# Tuning a minibinder against a Myxococcia TIGR02266 family protein

The target is a TIGR02266 family protein from Myxococcia, possibly a single domain of it.

Target sequence: MPPVWERRTSQRLPVQLHVIETHEDSIYFQRTANLSTGGLYLEGTTPHPPGTRVRLRFTLPGDETTIEVTGEIMPPAKEVDLGMGVRFVDLKPEDRERIDRFIEKAVGLPFER

Starting binder: QELRDALRVLRRAMRANGYSSSERPIRALAERAVVRELRRRRRRRRRVRLEPAARRFPGHFVARFVPVDAQ

In silico complex, binder last:
Amino acid sequence: MPPVWERRTSQRLPVQLHVIETHEDSIYFQRTANLSTGGLYLEGTTPHPPGTRVRLRFTLPGDETTIEVTGEIMPPAKEVDLGMGVRFVDLKPEDRERIDRFIEKAVGLPFER
Amino acid sequence: QELRDALRVLRRAMRANGYSSSERPIRALAERAVVRELRRRRRRRRRVRLEPAARRFPGHFVARFVPVDAQ
């Protein structure tokens, strides 16, 4: 009944990861403030205009697989410190699963058997 | 050749900006980005070289592909 996409993309993990962003002719070294299956927030950077498409590359701790995804710069939700929210546009299902499992592990799910 | 020169520039710029060998994952990510962007430009018949940014902005390092004049 409830749409799966909405609930999964709202879970955000506070985490700092290195991200390589490419946009036009430039390569930027970025760091996340948080991550979800639907996107990430890059801290300490001057935002591109909302709607801008960028290419992102990063790895999750403990996993050598490179996640490569197109992101779209989101409008600021509120007046926050310098940074930009990025929505994933074409995240592969395998990579979404990797992010989902990483977040579940980091949150320390209460109990499983 | 273009790829070897670009990677040399990238690695040198990363060292100059404080990215050490202990940060191998970010170096590998950056090298992969350079490879992908050079191949993309080659398919479009664009010759480029990589230049590091003269200054780092707060929180990140920048490098840029610039056109190479006709040979």

The structures and binding changes here all come from a prediction model, not from measurement.

## Trial 1

F61->W and V62->S together are expected to hurt. At the entrance to the binder's second strand, W61 keeps the backbone hydrogen bond and packing with target F29, while S62 still lies against target Y28. The bulkier ring or the more polar serine may fit less well, but the contacts don't show why.

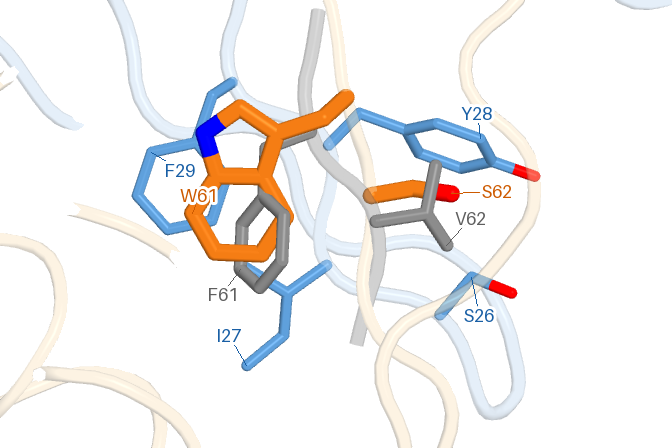
F61->W and V62->S beside target S26 to F29, with old side chains in gray, new ones in orange and target residues in blue. Each close-up shows one of several predicted models, with close polar atoms joined by dashes; the text goes by what most predictions agree on, which may be fewer bonds.

## Trial 2

Pairing I26->G with F65->R gives a large predicted loss, and the binder can no longer be placed reliably. In the parent sequence, I26 on the second helix rests against target H18, I20 and F29, and strand residue F65 covers target I27. Both changes remove hydrophobic surface, and glycine may also loosen the helix.

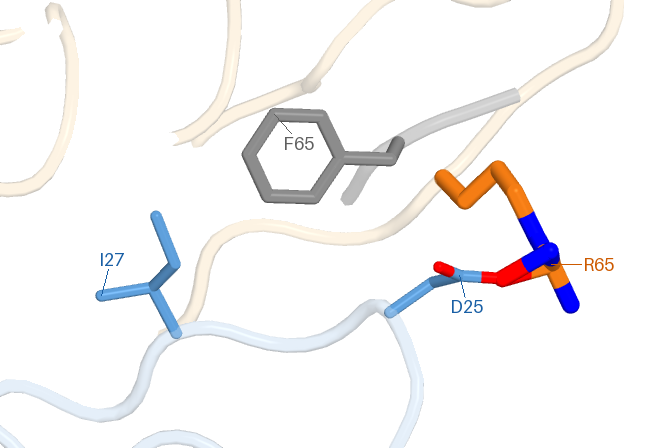
F65->R near target D25 and I27.

## Trial 3

L50->W, G59->N and V62->I are expected to hurt badly, leaving no trustworthy binding pose. Originally, first-strand L50 only grazes target I27, loop G59 brushes target F29 and G44, and V62 sits against target Y28. Crowding by tryptophan or the loss of a flexible glycine could be responsible.

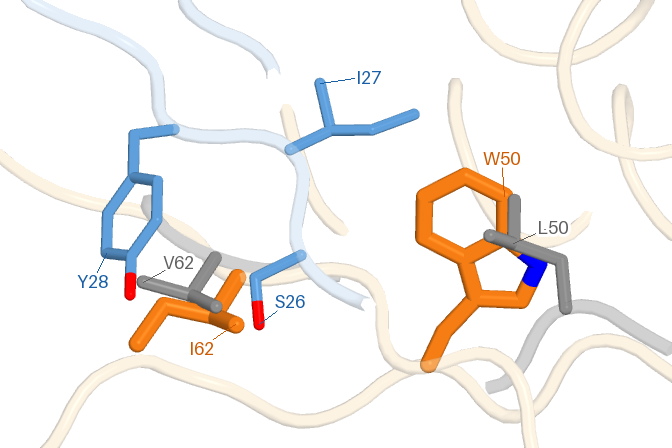
V62->I and L50->W near target S26, I27 and Y28.

## Trial 4

The loop changes A53->V and F61->P bring a predicted gain, and both are carried forward. Position 53 has no lasting target contact either way. P61 gives up the phenylalanine's hold on target F29 and settles against target S26 and Y28. Meanwhile, binder V62 gains a backbone hydrogen bond with target I27, and binder P58 gains one to target T46. Proline may be shaping the approach to the strand, though it isn't tested alone.

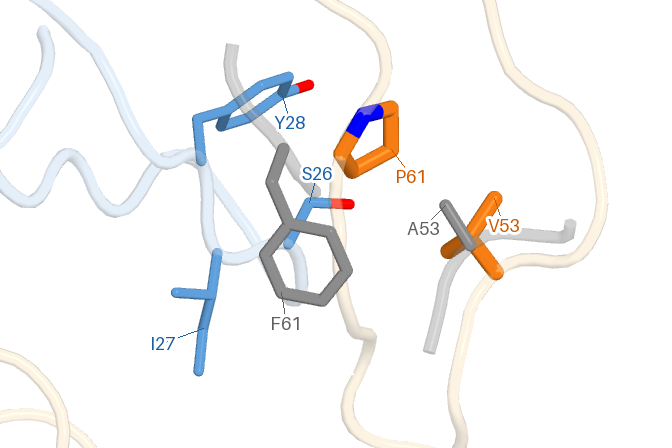
F61->P and A53->V with target S26, I27 and Y28, the old binder overlaid on the new pose.

## Trial 5

A33->K with P61->M is a large predicted loss. Helix residue A33 sits against target R57, whereas K33 reaches target T22 and puts a positive charge near that arginine. M61 leaves target S26 and Y28 and hardly reaches target F29. The pose shifts, and binder I26, L29 and A30 each lose a contact. Charge repulsion and a looser loop are both plausible causes.

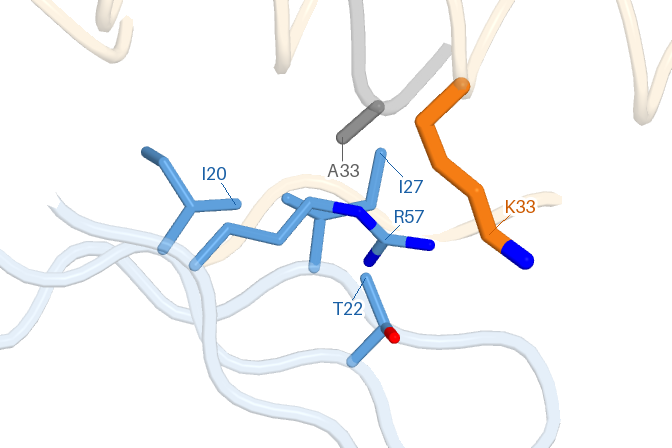
A33->K among target I20, T22, I27 and R57.

## Trial 6

Combining L29->I, E37->D and V62->N is expected to hurt. On the helix, I29 keeps leucine's contacts with target R57, F58 and T66 and adds target I20, but the shorter D37 loses the salt bridge to target R57. N62 adds a hydrogen bond to the target F29 backbone while giving up packing on target I27. The new contacts apparently don't make up for what goes.

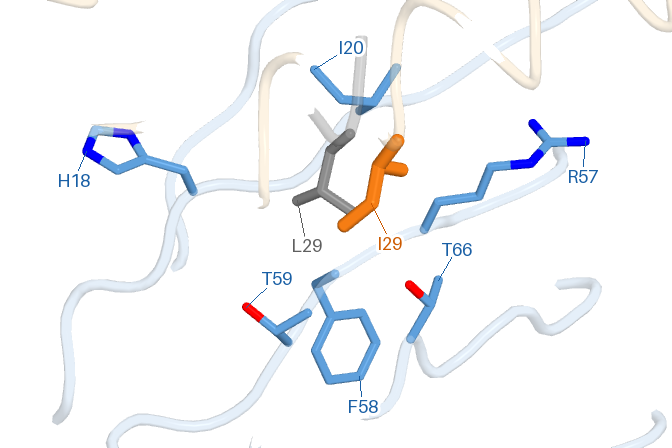
L29->I among target H18, I20, R57, F58, T59 and T66.

## Trial 7

On its own, V62->I makes no appreciable predicted difference, so the parent sequence keeps valine. Isoleucine retains the backbone bond to target I27 and the packing against target F29. Both side chains are beta-branched and suit a strand. In hindsight, the other two changes look likelier to have caused the loss in trial 3, although the parent sequence differed then.

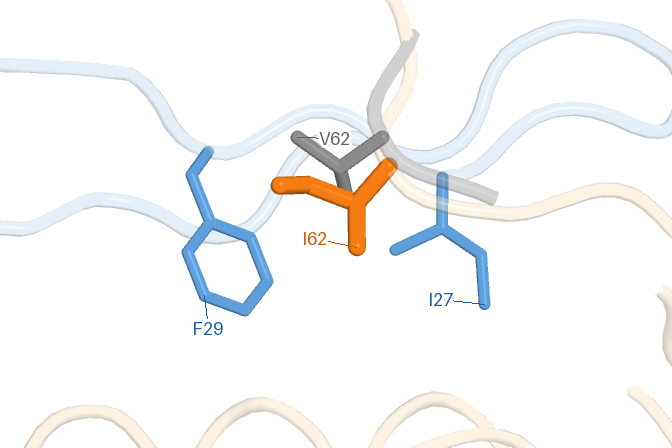
V62->I beside target I27 and F29.

## Trial 8

The single change A63->L is expected to help, and it joins the parent sequence. This strand position makes the same backbone hydrogen bond with target I27 before and after. The differences lie elsewhere: binder I26 and P61 now pack against target F29, and P61 also pairs with its backbone, while the salt bridge from binder E37 to target R57 disappears. Leucine may work indirectly, by improving how the binder sits around that ring.

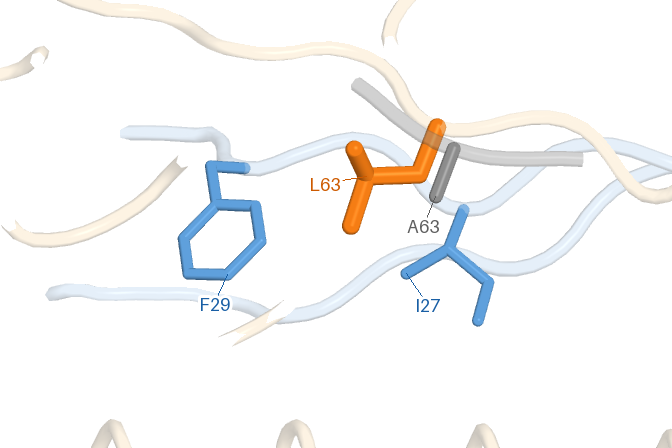
A63->L beside target I27 and F29.

## Trial 9

P25->A, E37->D and L63->K produce a large predicted loss, with no dependable pose. In the parent sequence, helix residues P25 and E37 only skim the target, while L63 pairs with target I27. That makes lysine the first suspect, since it brings a charge near the hydrophobic target I27 and F29.

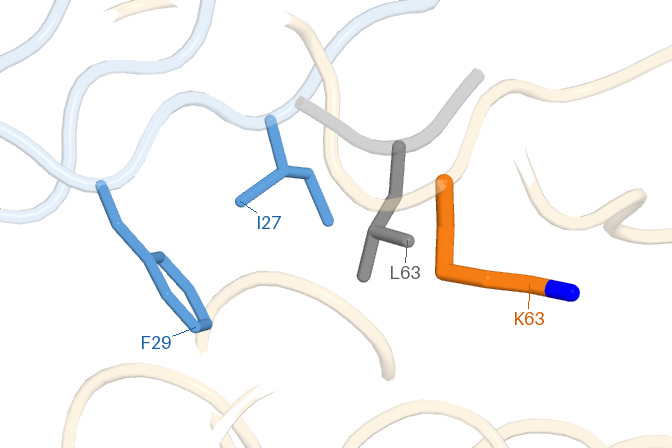
L63->K near target I27 and F29.

## Trial 10

Y19->R is expected to hurt. The tyrosine, in the loop between the binder's helices, lies against target H18 and F29. Arginine loses both contacts and ends up near the like charge of target R31. Binder I26 and P61 also lose interactions with target F29. This spot seems to suit a ring better than a positive charge.

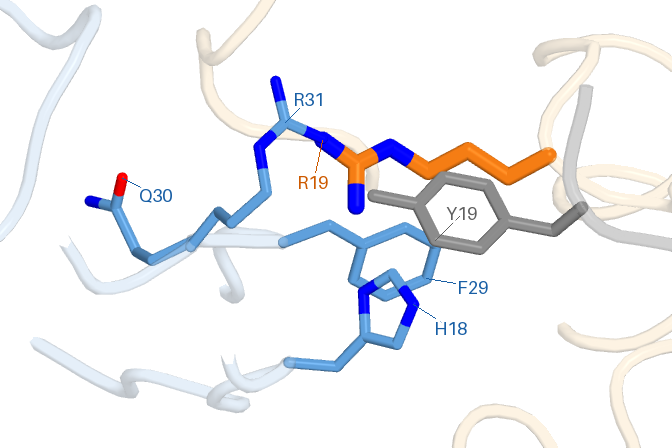
Y19->R near target H18, F29, Q30 and R31.

## Trial 11

With P25->Q and R41->I, the result is a predicted gain, and both stay. Early in the second helix, Q25 hydrogen-bonds to target T59, which proline only grazed. At the far end, I41 still touches target D25 but loses arginine's salt bridge to it and its hydrogen bond to the target E24 backbone. Binder R46 takes over the salt bridge, which may explain why R41 can be spared.

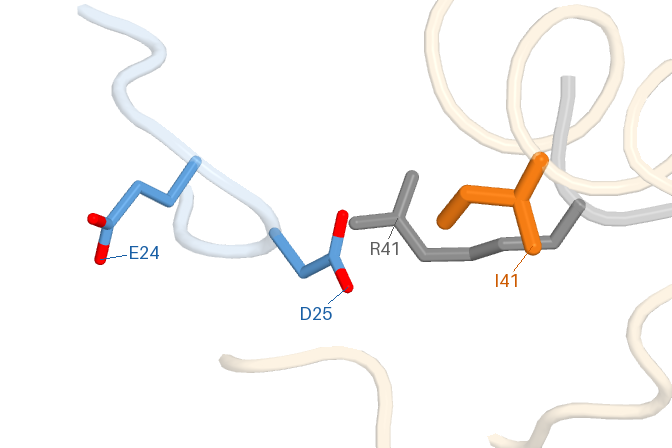
R41->I beside target E24 and D25.

## Trial 12

I26->N plus F65->K is expected to hurt considerably. N26 hydrogen-bonds to target H18 but no longer reaches target I20 or F29. K65 keeps the backbone pairing with target D25 and adds a bond to the target E24 backbone. As in trial 2, both hydrophobic side chains are gone, and new polar bonds seem a poor substitute for the packing lost at position 26.

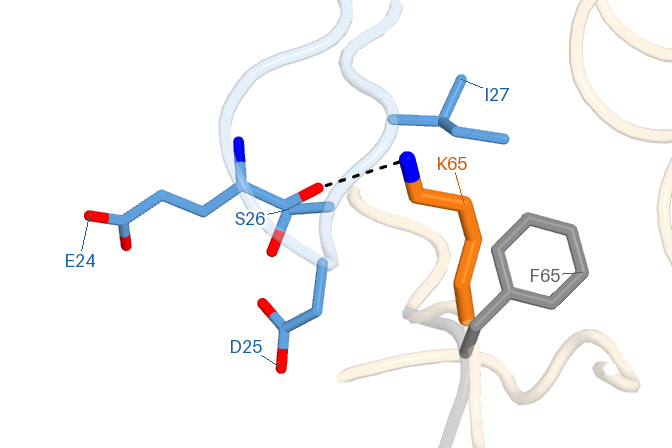
F65->K alongside target E24 to I27.

## Trial 13

A large predicted loss follows from Y19->F, E23->Q and E37->P. F19 still packs against target F29 and adds target H18, but lacks the hydroxyl to hydrogen-bond with target R31. Loop position 23 stays marginal. P37 loses contact with target T22, and a proline inside a helix tends to kink it, which could explain why binder Q25, I26 and L29 each lose a contact.

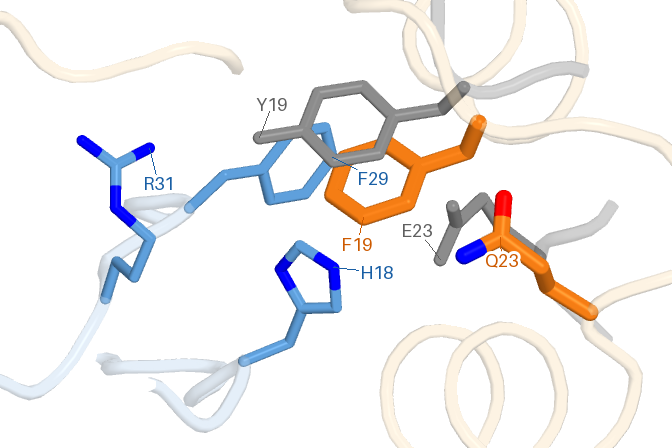
Y19->F and E23->Q near target H18, F29 and R31.

## Trial 14

E37->T, R44->E and F57->M are expected to help, and all three enter the parent sequence. Position 37 moves from target T22 to target D25, and loop position 57 from target T46 to target G44. Position 44 has no stable target contact in either form. Threonine removes a negative charge near the acidic target E24 and D25, and E44 may ease repulsion in an arginine-rich stretch of the binder, but neither idea is tested separately.

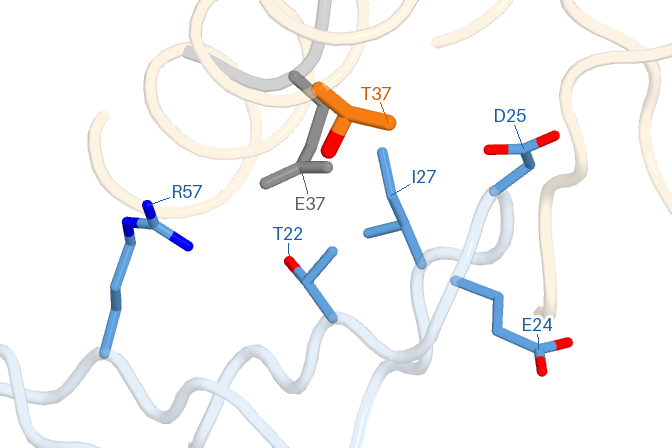
E37->T among target T22, E24, D25, I27 and R57.

## Trial 15

Changing L29->R and A30->I leads to a large predicted loss. L29 nestles among target I20, R57, F58 and T66, and arginine keeps only T66. I30 retains alanine's contacts with target I20 and F29, but binder I26 loses both. A charge probably fits poorly at position 29, and the extra bulk at 30 may crowd out I26.

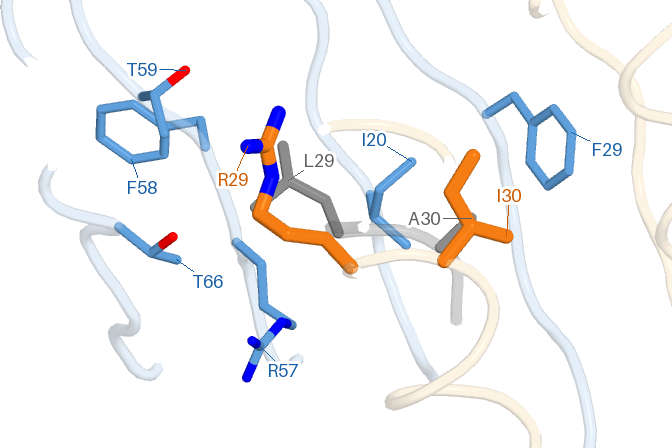
L29->R and A30->I near target I20, F29, R57, F58, T59 and T66.

## Trial 16

R32->N, R56->M and V62->I are expected to hurt. Helix residue 32 trades its salt bridge with target E68 for a hydrogen bond to target R57, although binder R36 picks up the bridge. Loop M56 and strand I62 now pack against target F29, while binder P61 loses its packing and backbone bond there. V62->I was neutral earlier, so suspicion falls more on the other two.

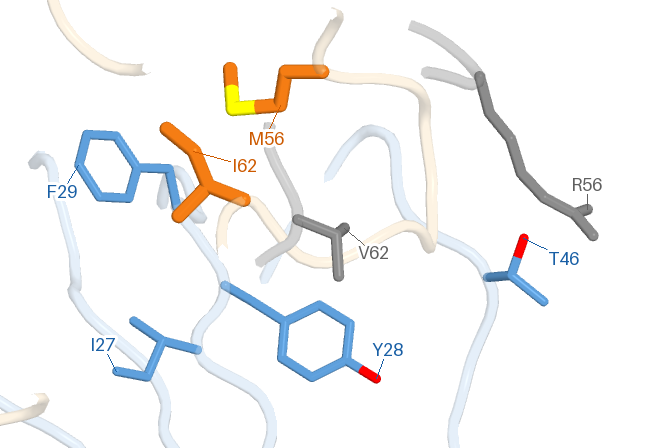
V62->I and R56->M near target I27, Y28, F29 and T46.

## Trial 17

For I26->V, I41->M and L63->Y, the predicted loss is large. The shorter V26 keeps target H18 and F29 but misses target I20. M41 touches target D25 just as isoleucine does, and Y63 adds packing on target F29 while keeping the backbone bond to target I27. A gap over target I20 or crowding by tyrosine could outweigh that addition.

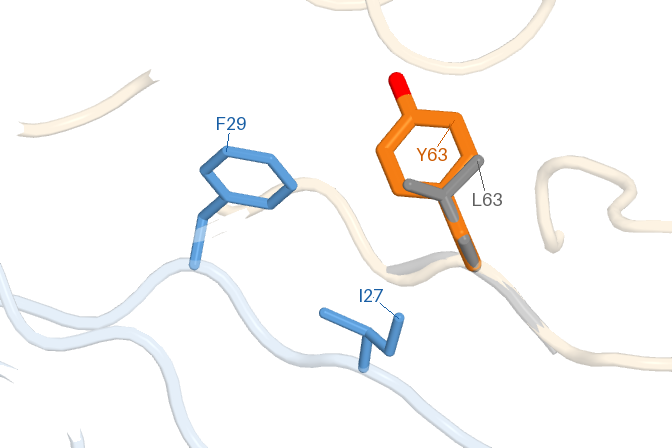
L63->Y beside target I27 and F29.

## Trial 18

Q25->P, I41->R and P61->F, which all restore starting residues, are expected to hurt sharply. P25 has no lasting contact, where glutamine brushes target T59, D63 and E64. R41 regains its salt bridge with target D25, F61 engages target F29 much as proline does, and binder R36 replaces R32 at target E68. These contacts don't explain so large a drop, but the outcome agrees with trials 4 and 11.

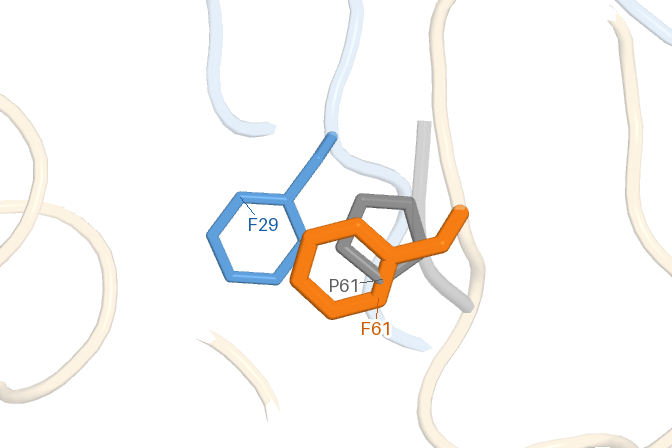
P61->F beside target F29.

## Trial 19

R32->F, T37->N and L63->S amount to a large predicted loss. F32 packs against target R57 and T66 but cannot form the salt bridge to target E68. N37 leaves target D25 to hydrogen-bond with target T22, and S63 keeps the backbone bond to target I27. Binder I26 loses target F29, and binder A33 and V34 lose target I27, so the small, polar serine may undo the seating that leucine provided.

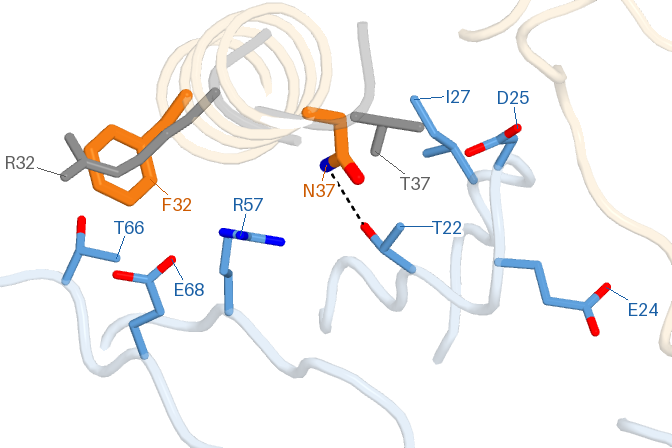
R32->F and T37->N near target T22, E24, D25, I27, R57, T66 and E68.

## What the predictions favor

The best design comes from trial 14, with a large predicted gain over the start and a confidently modelled interface. It carries P25->Q, E37->T, R41->I, R44->E, A53->V, F57->M, F61->P and A63->L.

Final binder: QELRDALRVLRRAMRANGYSSSERQIRALAERAVVRTLRRIRRERRRVRLEPVARRMPGHPVLRFVPVDAQ

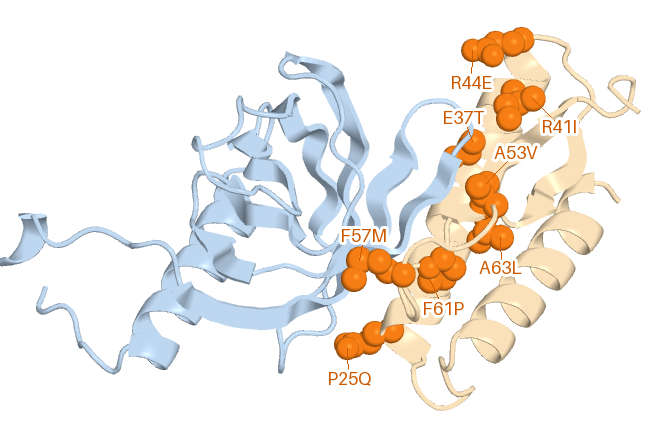
The final complex, with the target in pale blue, the binder in pale orange and side chains that differ from the start as orange spheres.

The predictions favor hydrophobic cover over target I20, I27 and F29. Binder I26, L29 and A30 meet target I20, A33 and V34 meet target I27, and L10, M14 and Y19 help surround target F29. Position 26 appears to need isoleucine's reach, 29 an aliphatic side chain and 19 a ring, with small residues preferred at 30 and 33.

They also favor backbone pairing along the target's edge, from binder P61, L63 and F65 to target F29, I27 and D25 respectively. Proline is preferred at 61, valine or isoleucine at 62, and leucine at 63. Around the rim, binder R32 pairs with target E68, and binder R40 and R46 with target D25.

The things to avoid are added positive charge near target R31 or R57, polar replacements in the hydrophobic patch, and glycine or proline within the second helix. Most of these preferences are inferred from combined changes, and the firmest, from single ones, are the predicted gain from A63->L and the predicted loss from Y19->R.